# Mutating a minibinder against a 4-vinyl reductase domain protein

The target is a 4-vinyl reductase 4VR domain-containing protein from Burkholderiaceae.

Target sequence: MTTVAATLDAPLAQRLVFDTQRGEVRDHDRRYLLMRPDVLMGTLRLLDDEMRACVLAAFAESAAVHGQRSILAYAAGLGPDAGDALLDLIRRTSPALGWGCWEIERRGDALALAVTNSPFAAGYGPAIQPVCAPIAGIFRTIAEAVLAGPVQAEETTCAAVGGHATCRFVARPVPKECHHD

Starting minibinder sequence: SYEDALKFYLNILKYIESKGQISEEGERLIKEAERALKSGSEEAYKRVIREVKEYIRRHVAEMDRNQ

Backbone model:
Amino acid sequence: MTTVAATLDAPLAQRLVFDTQRGEVRDHDRRYLLMRPDVLMGTLRLLDDEMRACVLAAFAESAAVHGQRSILAYAAGLGPDAGDALLDLIRRTSPALGWGCWEIERRGDALALAVTNSPFAAGYGPAIQPVCAPIAGIFRTIAEAVLAGPVQAEETTCAAVGGHATCRFVARPVPKECHHD
Amino acid sequence: SYEDALKFYLNILKYIESKGQISEEGERLIKEAERALKSGSEEAYKRVIREVKEYIRRHVAEMDRNQ
Repeated sequence: MTTVAATLDAPLAQRLVFDTQRGEVRDHDRRYLLMRPDVLMGTLRLLDDEMRACVLAAFAESAAVHGQRSILAYAAGLGPDAGDALLDLIRRTSPALGWGCWEIERRGDALALAVTNSPFAAGYGPAIQPVCAPIAGIFRTIAEAVLAGPVQAEETTCAAVGGHATCRFVARPVPKECHHD
Repeated sequence: SYEDALKFYLNILKYIESKGQISEEGERLIKEAERALKSGSEEAYKRVIREVKEYIRRHVAEMDRNQ
């Protein structure tokens, strides 16, 4: 019974398979890798301001695009409490991947996200602007799914700026013009 | 509740639609979900939820193949 229970409800950390013969880390058909945050984010510190902004934007977009598939796959597997279960699954998954601890809440027509211990802020070090682009990208996709339409997401507070422990993000619906005439 | 779940899946379909990725089947499922919500029938909720989940699974599989 232990094996069946583990496969049905097992946390991500228990599902990960480290295949040392192939040099792979997987959760079923989803491949992961382990990378030091300072190696990753240190790359951005080496760029001039223009290139850094471009790479951060691309990083956010890549996270949003590839997060889309994961969010839809999770949604397809949920039961009758799908909305709450999706946010709970995200909350459990982020710390298991080392992406910090996430808290998401609805605020009117928007979503708010608080992340403690972001690896992107920690890996980048002191900054003058927010640097947690991959989180902003994934959060945009989560919010688009939850709010059922295009949203704009931004990091409003970053732990790398001013030494805060928490990064904060807001996602709001993009206003639409109605062209009836 | 099944009503809440159907509302959630309707939102997922509308999200796919907002990305320009909805198919003709997906558009029909949006209408079916709205009709089921108006009907108040738990059996309609369950049926449409099942169909939408299957549609989403196929959509994800298509995303994997088409890049």

Every structure and every verdict on binding here is a computed prediction, not a measurement.

## Mutant 1: V60A+D64Q

V60A+D64Q ranks far lower than its parent, the starting design. In the parent's third helix, Val60 rests against target Arg69, Leu72 and Ala73, while Asp64 forms a salt bridge with that same arginine. The mutant cannot be placed reliably on the target. Shrinking a hydrophobic side chain and removing a paired charge could each be costly, and their effects cannot be separated here.

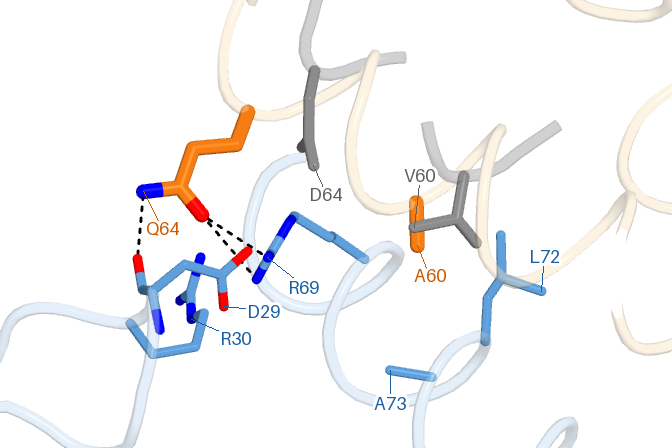
V60A+D64Q near target Arg69, Leu72 and Ala73, with old side chains in gray, new ones in orange and target residues in blue. Here and below, any dashes link polar atoms that lie close in one sampled model; the text goes by what most predictions agree on, which may be fewer bonds.

## Mutant 2: E17R

E17R leaves predicted binding essentially unchanged. Neither glutamate nor arginine at this position in the binder's first helix keeps a contact with the target, which probably explains why reversing the charge matters so little. The mutation is not kept.

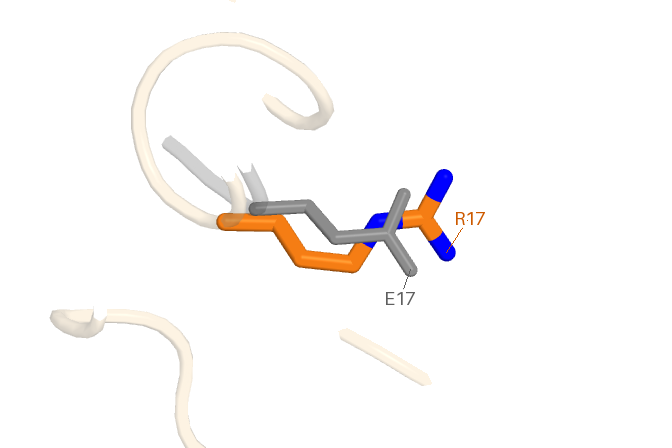
E17R, with no target residue near enough to draw.

## Mutant 3: E34R

With E34R, the design ranks about level with the parent. This charge reversal lies in the binder's second helix, where neither side chain engages the target. The starting design remains the parent.

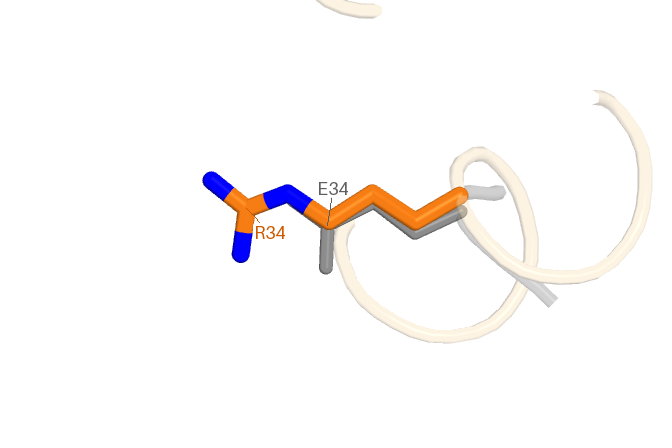
E34R, with no target residue within drawing range.

## Mutant 4: S18L

S18L is predicted to strengthen binding. The serine in the binder's first helix only grazes target Gly149 and Pro150, whereas leucine settles against both and reaches target Glu144. A larger nonpolar side chain plausibly suits the proline ring and the exposed backbone beside it.

Other contacts shift too. Binder Tyr15 gains contact with target Ile71 and a hydrogen bond to target Thr141, and binder Lys19 now meets target Gln68, although binder Val60 loses target Ala73. This mutant becomes the parent.

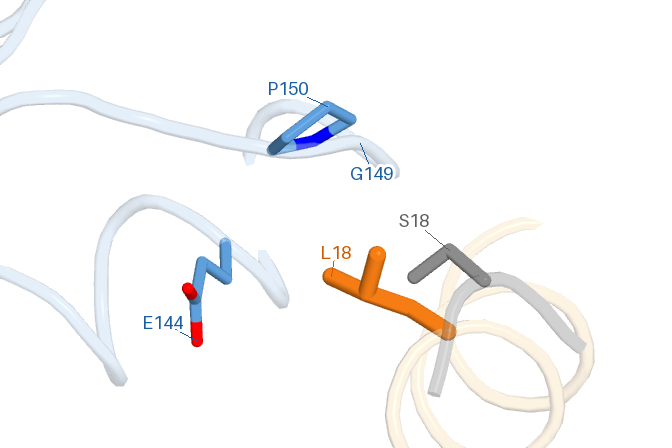
S18L beside target Glu144, Gly149 and Pro150.

## Mutant 5: I16W

I16W ranks far below the new parent and is discarded. Ile16, in the binder's first helix, makes a hydrophobic contact with target Leu72. With tryptophan there is no dependable model of the complex, so its contacts are unknown. One reasonable inference is that the bulky indole does not fit the space that isoleucine fills.

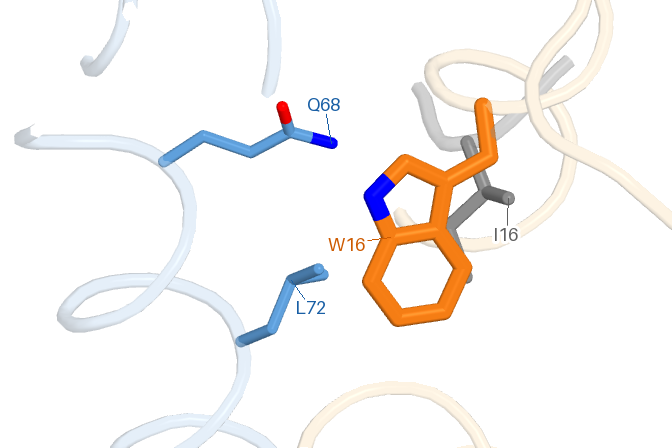
I16W overlaid on the parent's pose, near target Gln68 and Leu72.

## Mutant 6: H59L+M63Q

Together, H59L+M63Q are predicted to weaken binding, so neither is kept. Both lie in the binder's third helix. Position 59 only brushes target Leu72, whether it holds histidine or leucine. Binder Met63 lies against target Arg69, but glutamine makes just glancing contact with target Gln68, Arg69 and Leu72. Methionine may better suit the arginine's hydrocarbon stem, though H59L could also contribute.

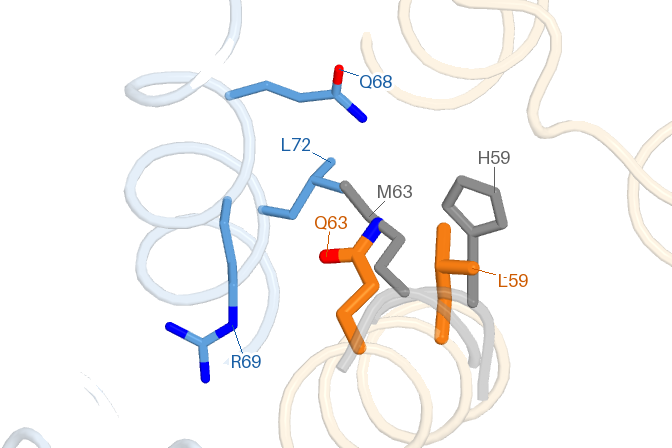
H59L+M63Q with target Gln68, Arg69 and Leu72.

## Mutant 7: A5E

A5E makes no appreciable difference to the ranking. Ala5, early in the binder's first helix, sits against target Pro80. Glutamate instead skims target Leu78, Gly79, Pro80 and Ala82, while binder Val60 regains target Ala73. The site seems exposed enough to tolerate a charge, but the parent keeps its alanine.

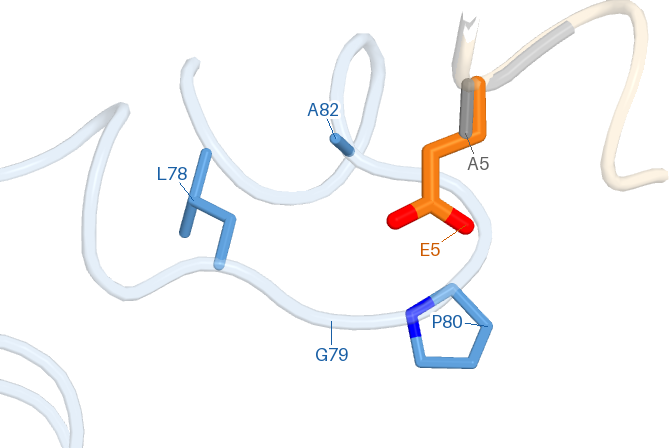
A5E alongside target Leu78, Gly79, Pro80 and Ala82.

## Mutant 8: E34R+V60I

E34R+V60I ranks higher than the parent. Binder position 34 still makes no lasting contact with the target. In the third helix, binder Val60 touches target Arg69 and Leu72, while isoleucine touches target Leu72 and Ala73. Its extra carbon may fit this nonpolar patch of helix more snugly.

Because E34R alone is neutral in the starting design, V60I is the likelier cause, although it is not tested alone. Both mutations join S18L in the new parent.

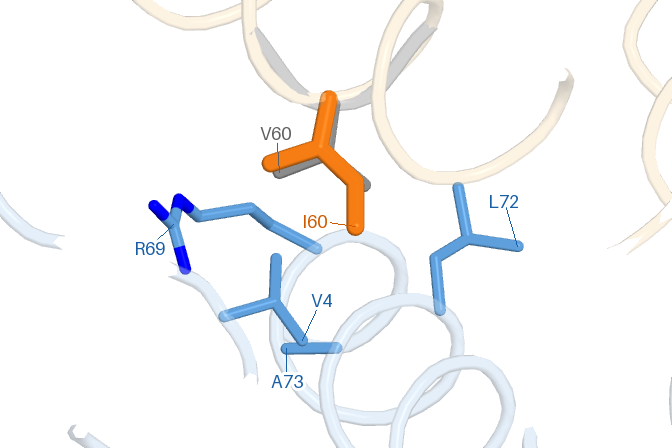
V60I near target Arg69, Leu72 and Ala73.

## Mutant 9: F8N

Predicted binding weakens with F8N. From the binder's first helix, Phe8 covers target Ala75, Leu78, Ala82, Gly83 and Leu86, a largely hydrophobic surface. Asparagine hydrogen-bonds to the backbone of target Ala82 and Gly83 but stays packed only against the glycine. The new bonds apparently do not repay the lost nonpolar burial, perhaps because polar groups must shed water to form them. The binder keeps Phe8.

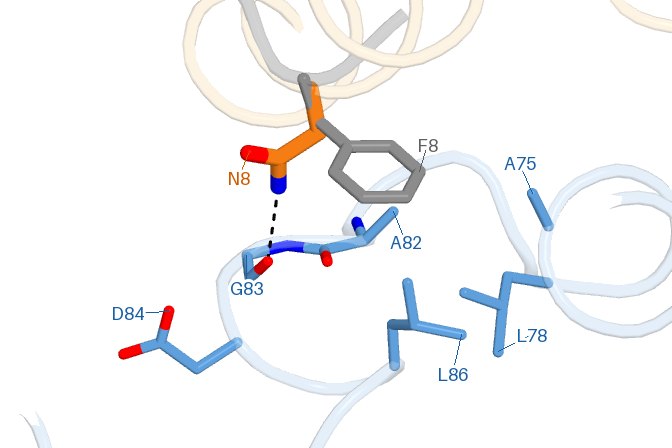
F8N among target Ala75, Leu78, Ala82, Gly83 and Leu86.

## Mutant 10: E17R

Made on the current parent, E17R again ranks about the same. As before, neither side chain at binder position 17 has a steady partner on the target, and the mutation is not carried forward.

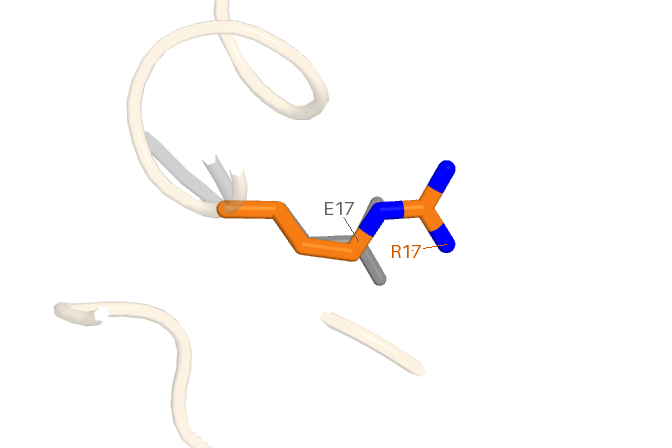
E17R, with no target residue close enough to appear.

## Mutant 11: Y15F+L18N

The double mutant Y15F+L18N ranks lower and is set aside. Phenylalanine preserves binder Tyr15's contacts with target Gln68, Leu72, Glu144 and Ala145. It loses target Ile71 and, lacking a hydroxyl, touches target Thr141 without a hydrogen bond.

One helical turn along, asparagine trades binder Leu18's close packing for faint contact with target Ala148, Gly149 and Pro150. Either loss could explain the result. Binder Lys19 also ceases to lie near the like-charged target Arg140, but any relief from that seems insufficient.

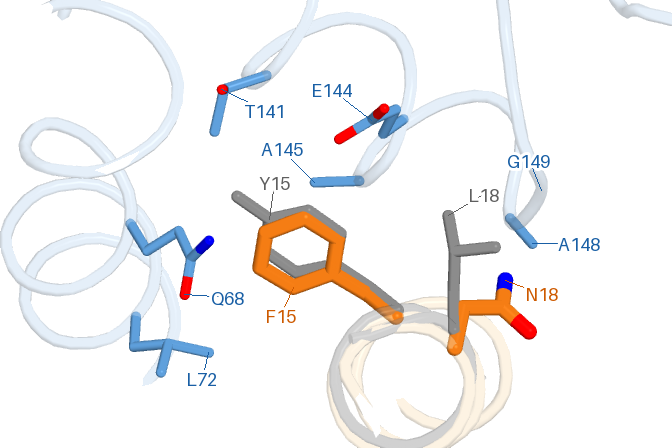
Y15F+L18N with target Gln68, Leu72, Thr141, Glu144, Ala145, Ala148 and Gly149.

## Mutant 12: Q21M+E27A

Q21M+E27A is predicted to weaken binding, leaving the parent unchanged. Gln21, in a binder loop, hydrogen-bonds to target Gln68. Methionine has no amide to offer and hardly reaches that residue. Binder position 27, in the second helix, is off the interface before and after. The missing hydrogen bond is the more visible explanation, but E27A might affect the binder itself.

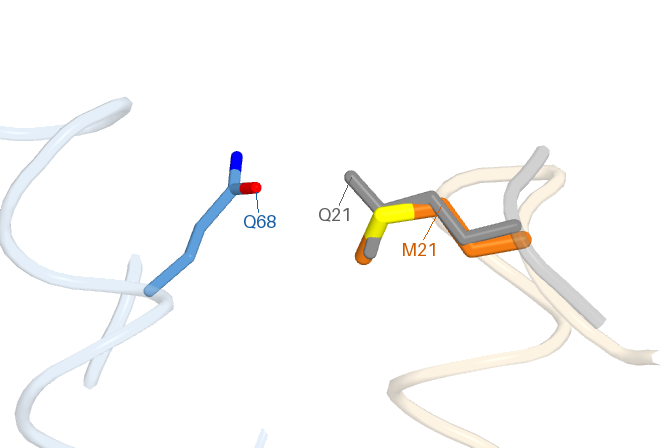
Q21M next to target Gln68.

## Mutant 13: F8L

F8L ranks on a par with the parent. Of the broad patch under binder Phe8, leucine retains only target Leu86, and binder Tyr9 also loses its contact with target Ala82. These losses do not explain an unchanged ranking. Comparison with F8N suggests that hydrophobic character matters more here than an aromatic ring. The parent retains phenylalanine.

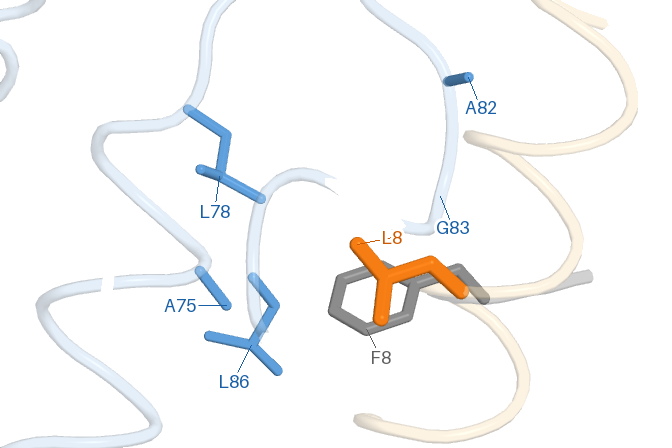
F8L with target Ala75, Leu78, Ala82, Gly83 and Leu86.

## Mutant 14: A5L+Y15Q

A5L+Y15Q ranks much lower and is dropped. In the parent, binder Ala5 touches target Pro80, while binder Tyr15 spans the target helices bearing Leu72 and Thr141. No trustworthy arrangement of the mutant complex emerges. Since binder position 5 tolerates glutamate, suspicion falls on the loss of the tyrosine ring, but leucine at position 5 may carry its own cost.

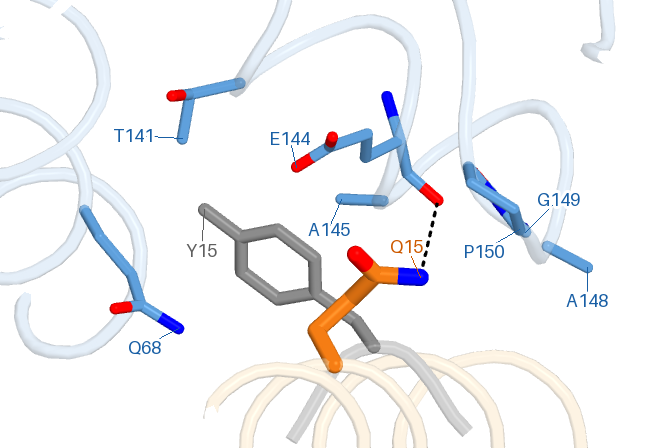
Y15Q near target Gln68, Thr141, Glu144 and Ala145.

## Mutant 15: Y9W

Y9W is predicted to weaken binding sharply. Tyr9, in the binder's first helix, lies against target Ala75 and Ala82 and hydrogen-bonds to the backbone of target Ala75 and Leu78. Tryptophan keeps the packing but loses the hydrogen bonds.

The effect reaches the third helix: binder Ile56 loses target Leu72 and Ala76, and binder Arg57 loses its hydrogen bond to the backbone of target Ala76. The larger ring may push that helix out of position. Tyrosine stays in the parent.

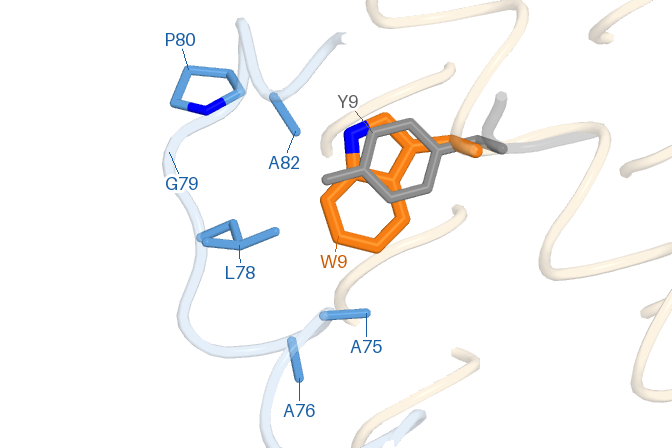
Y9W beside target Ala75, Ala76, Leu78 and Ala82.

## Mutant 16: F8E+Q21L

With F8E+Q21L, the design ranks far lower, and neither mutation is kept. Glutamate exchanges binder Phe8's hydrophobic contacts for a modelled hydrogen bond to the backbone of target Asp84, and binder Tyr9 loses target Ala82. In the binder's loop, Leu21 cannot hydrogen-bond to target Gln68 and only grazes it. Both changes echo earlier losses at these positions, so both may contribute.

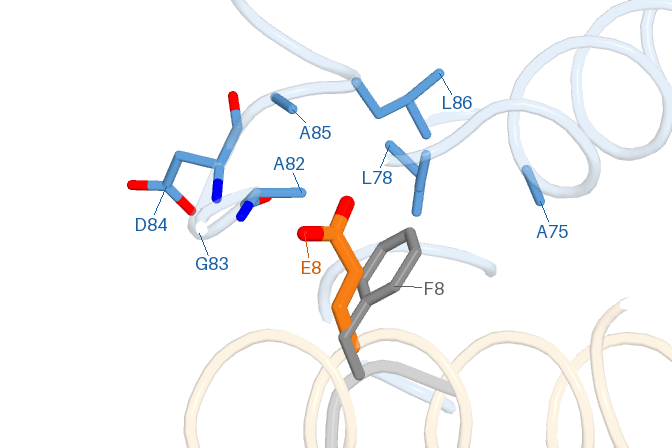
F8E near target Leu78, Ala82, Gly83, Asp84 and Leu86.

## Mutant 17: L18Y

L18Y ranks much lower than the parent. Tyrosine meets the same target residues as leucine, namely Glu144, Gly149 and Pro150, so its own contacts do not explain the drop. Nearby, however, binder Tyr15 loses target Ile71 and its hydrogen bond to target Thr141, the very contacts that arrive with S18L. Binder Lys19 also moves away from target Arg140. The bigger ring may unseat its neighbours, and the parent keeps leucine.

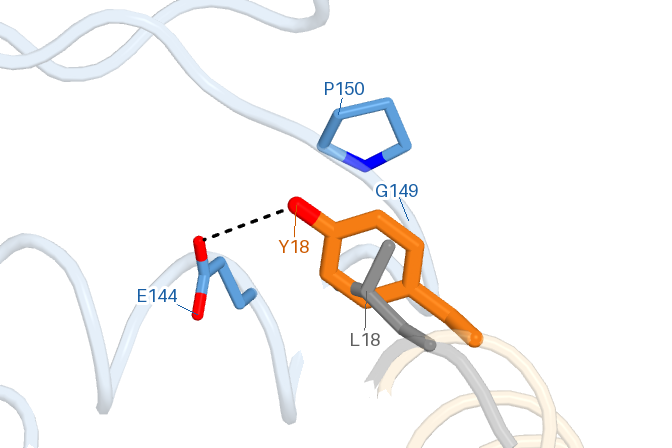
L18Y beside target Glu144, Gly149 and Pro150.

## The final design

The best design overall is mutant 8, which carries S18L+E34R+V60I. It ranks far higher than the starting design, and its interface is predicted with confidence.

Final sequence: SYEDALKFYLNILKYIELKGQISEEGERLIKEARRALKSGSEEAYKRVIREVKEYIRRHIAEMDRNQ

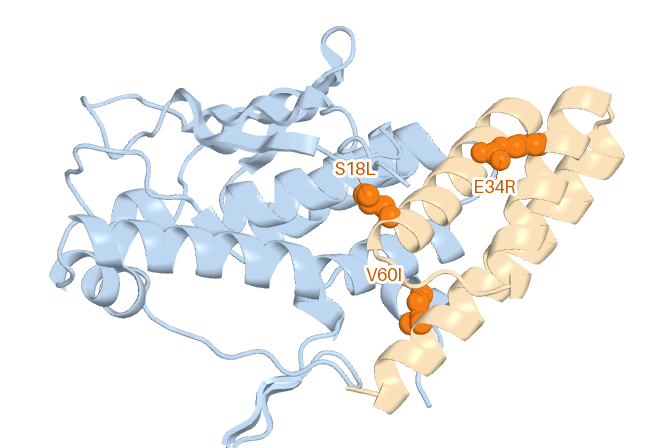
The whole final complex, with the target in pale blue, the binder in pale orange and side chains that differ from the start as orange spheres.

## What this target wants from a binder

The predictions favor a binder whose first and third helices cover the target's nonpolar surface with closely fitted side chains. On the first helix, they favor phenylalanine or leucine at position 8 near target Leu86, tyrosine at 9 to hydrogen-bond to the target backbone, isoleucine at 16 against target Leu72, and leucine at 18 against target Gly149 and Pro150. Tyrosine at 15, with its hydrogen bond to target Thr141, also appears preferred, though it is only changed alongside other residues.

Paired mutations likewise support binder Ile60 against target Leu72 and Ala73, binder Gln21 as a polar partner for target Gln68, and binder Met63 and Asp64 to supply packing and a salt bridge at target Arg69. Binder positions 17 and 34 tolerate charge reversal, and position 5 accepts glutamate.

The predictions argue against polar or charged residues at binder position 8, and against removing the interface's existing hydrogen bonds. They also disfavor extra aromatic bulk, whether tryptophan at 9 or 16 or tyrosine at 18. The predicted gains accompany modest aliphatic enlargements at positions already facing the target.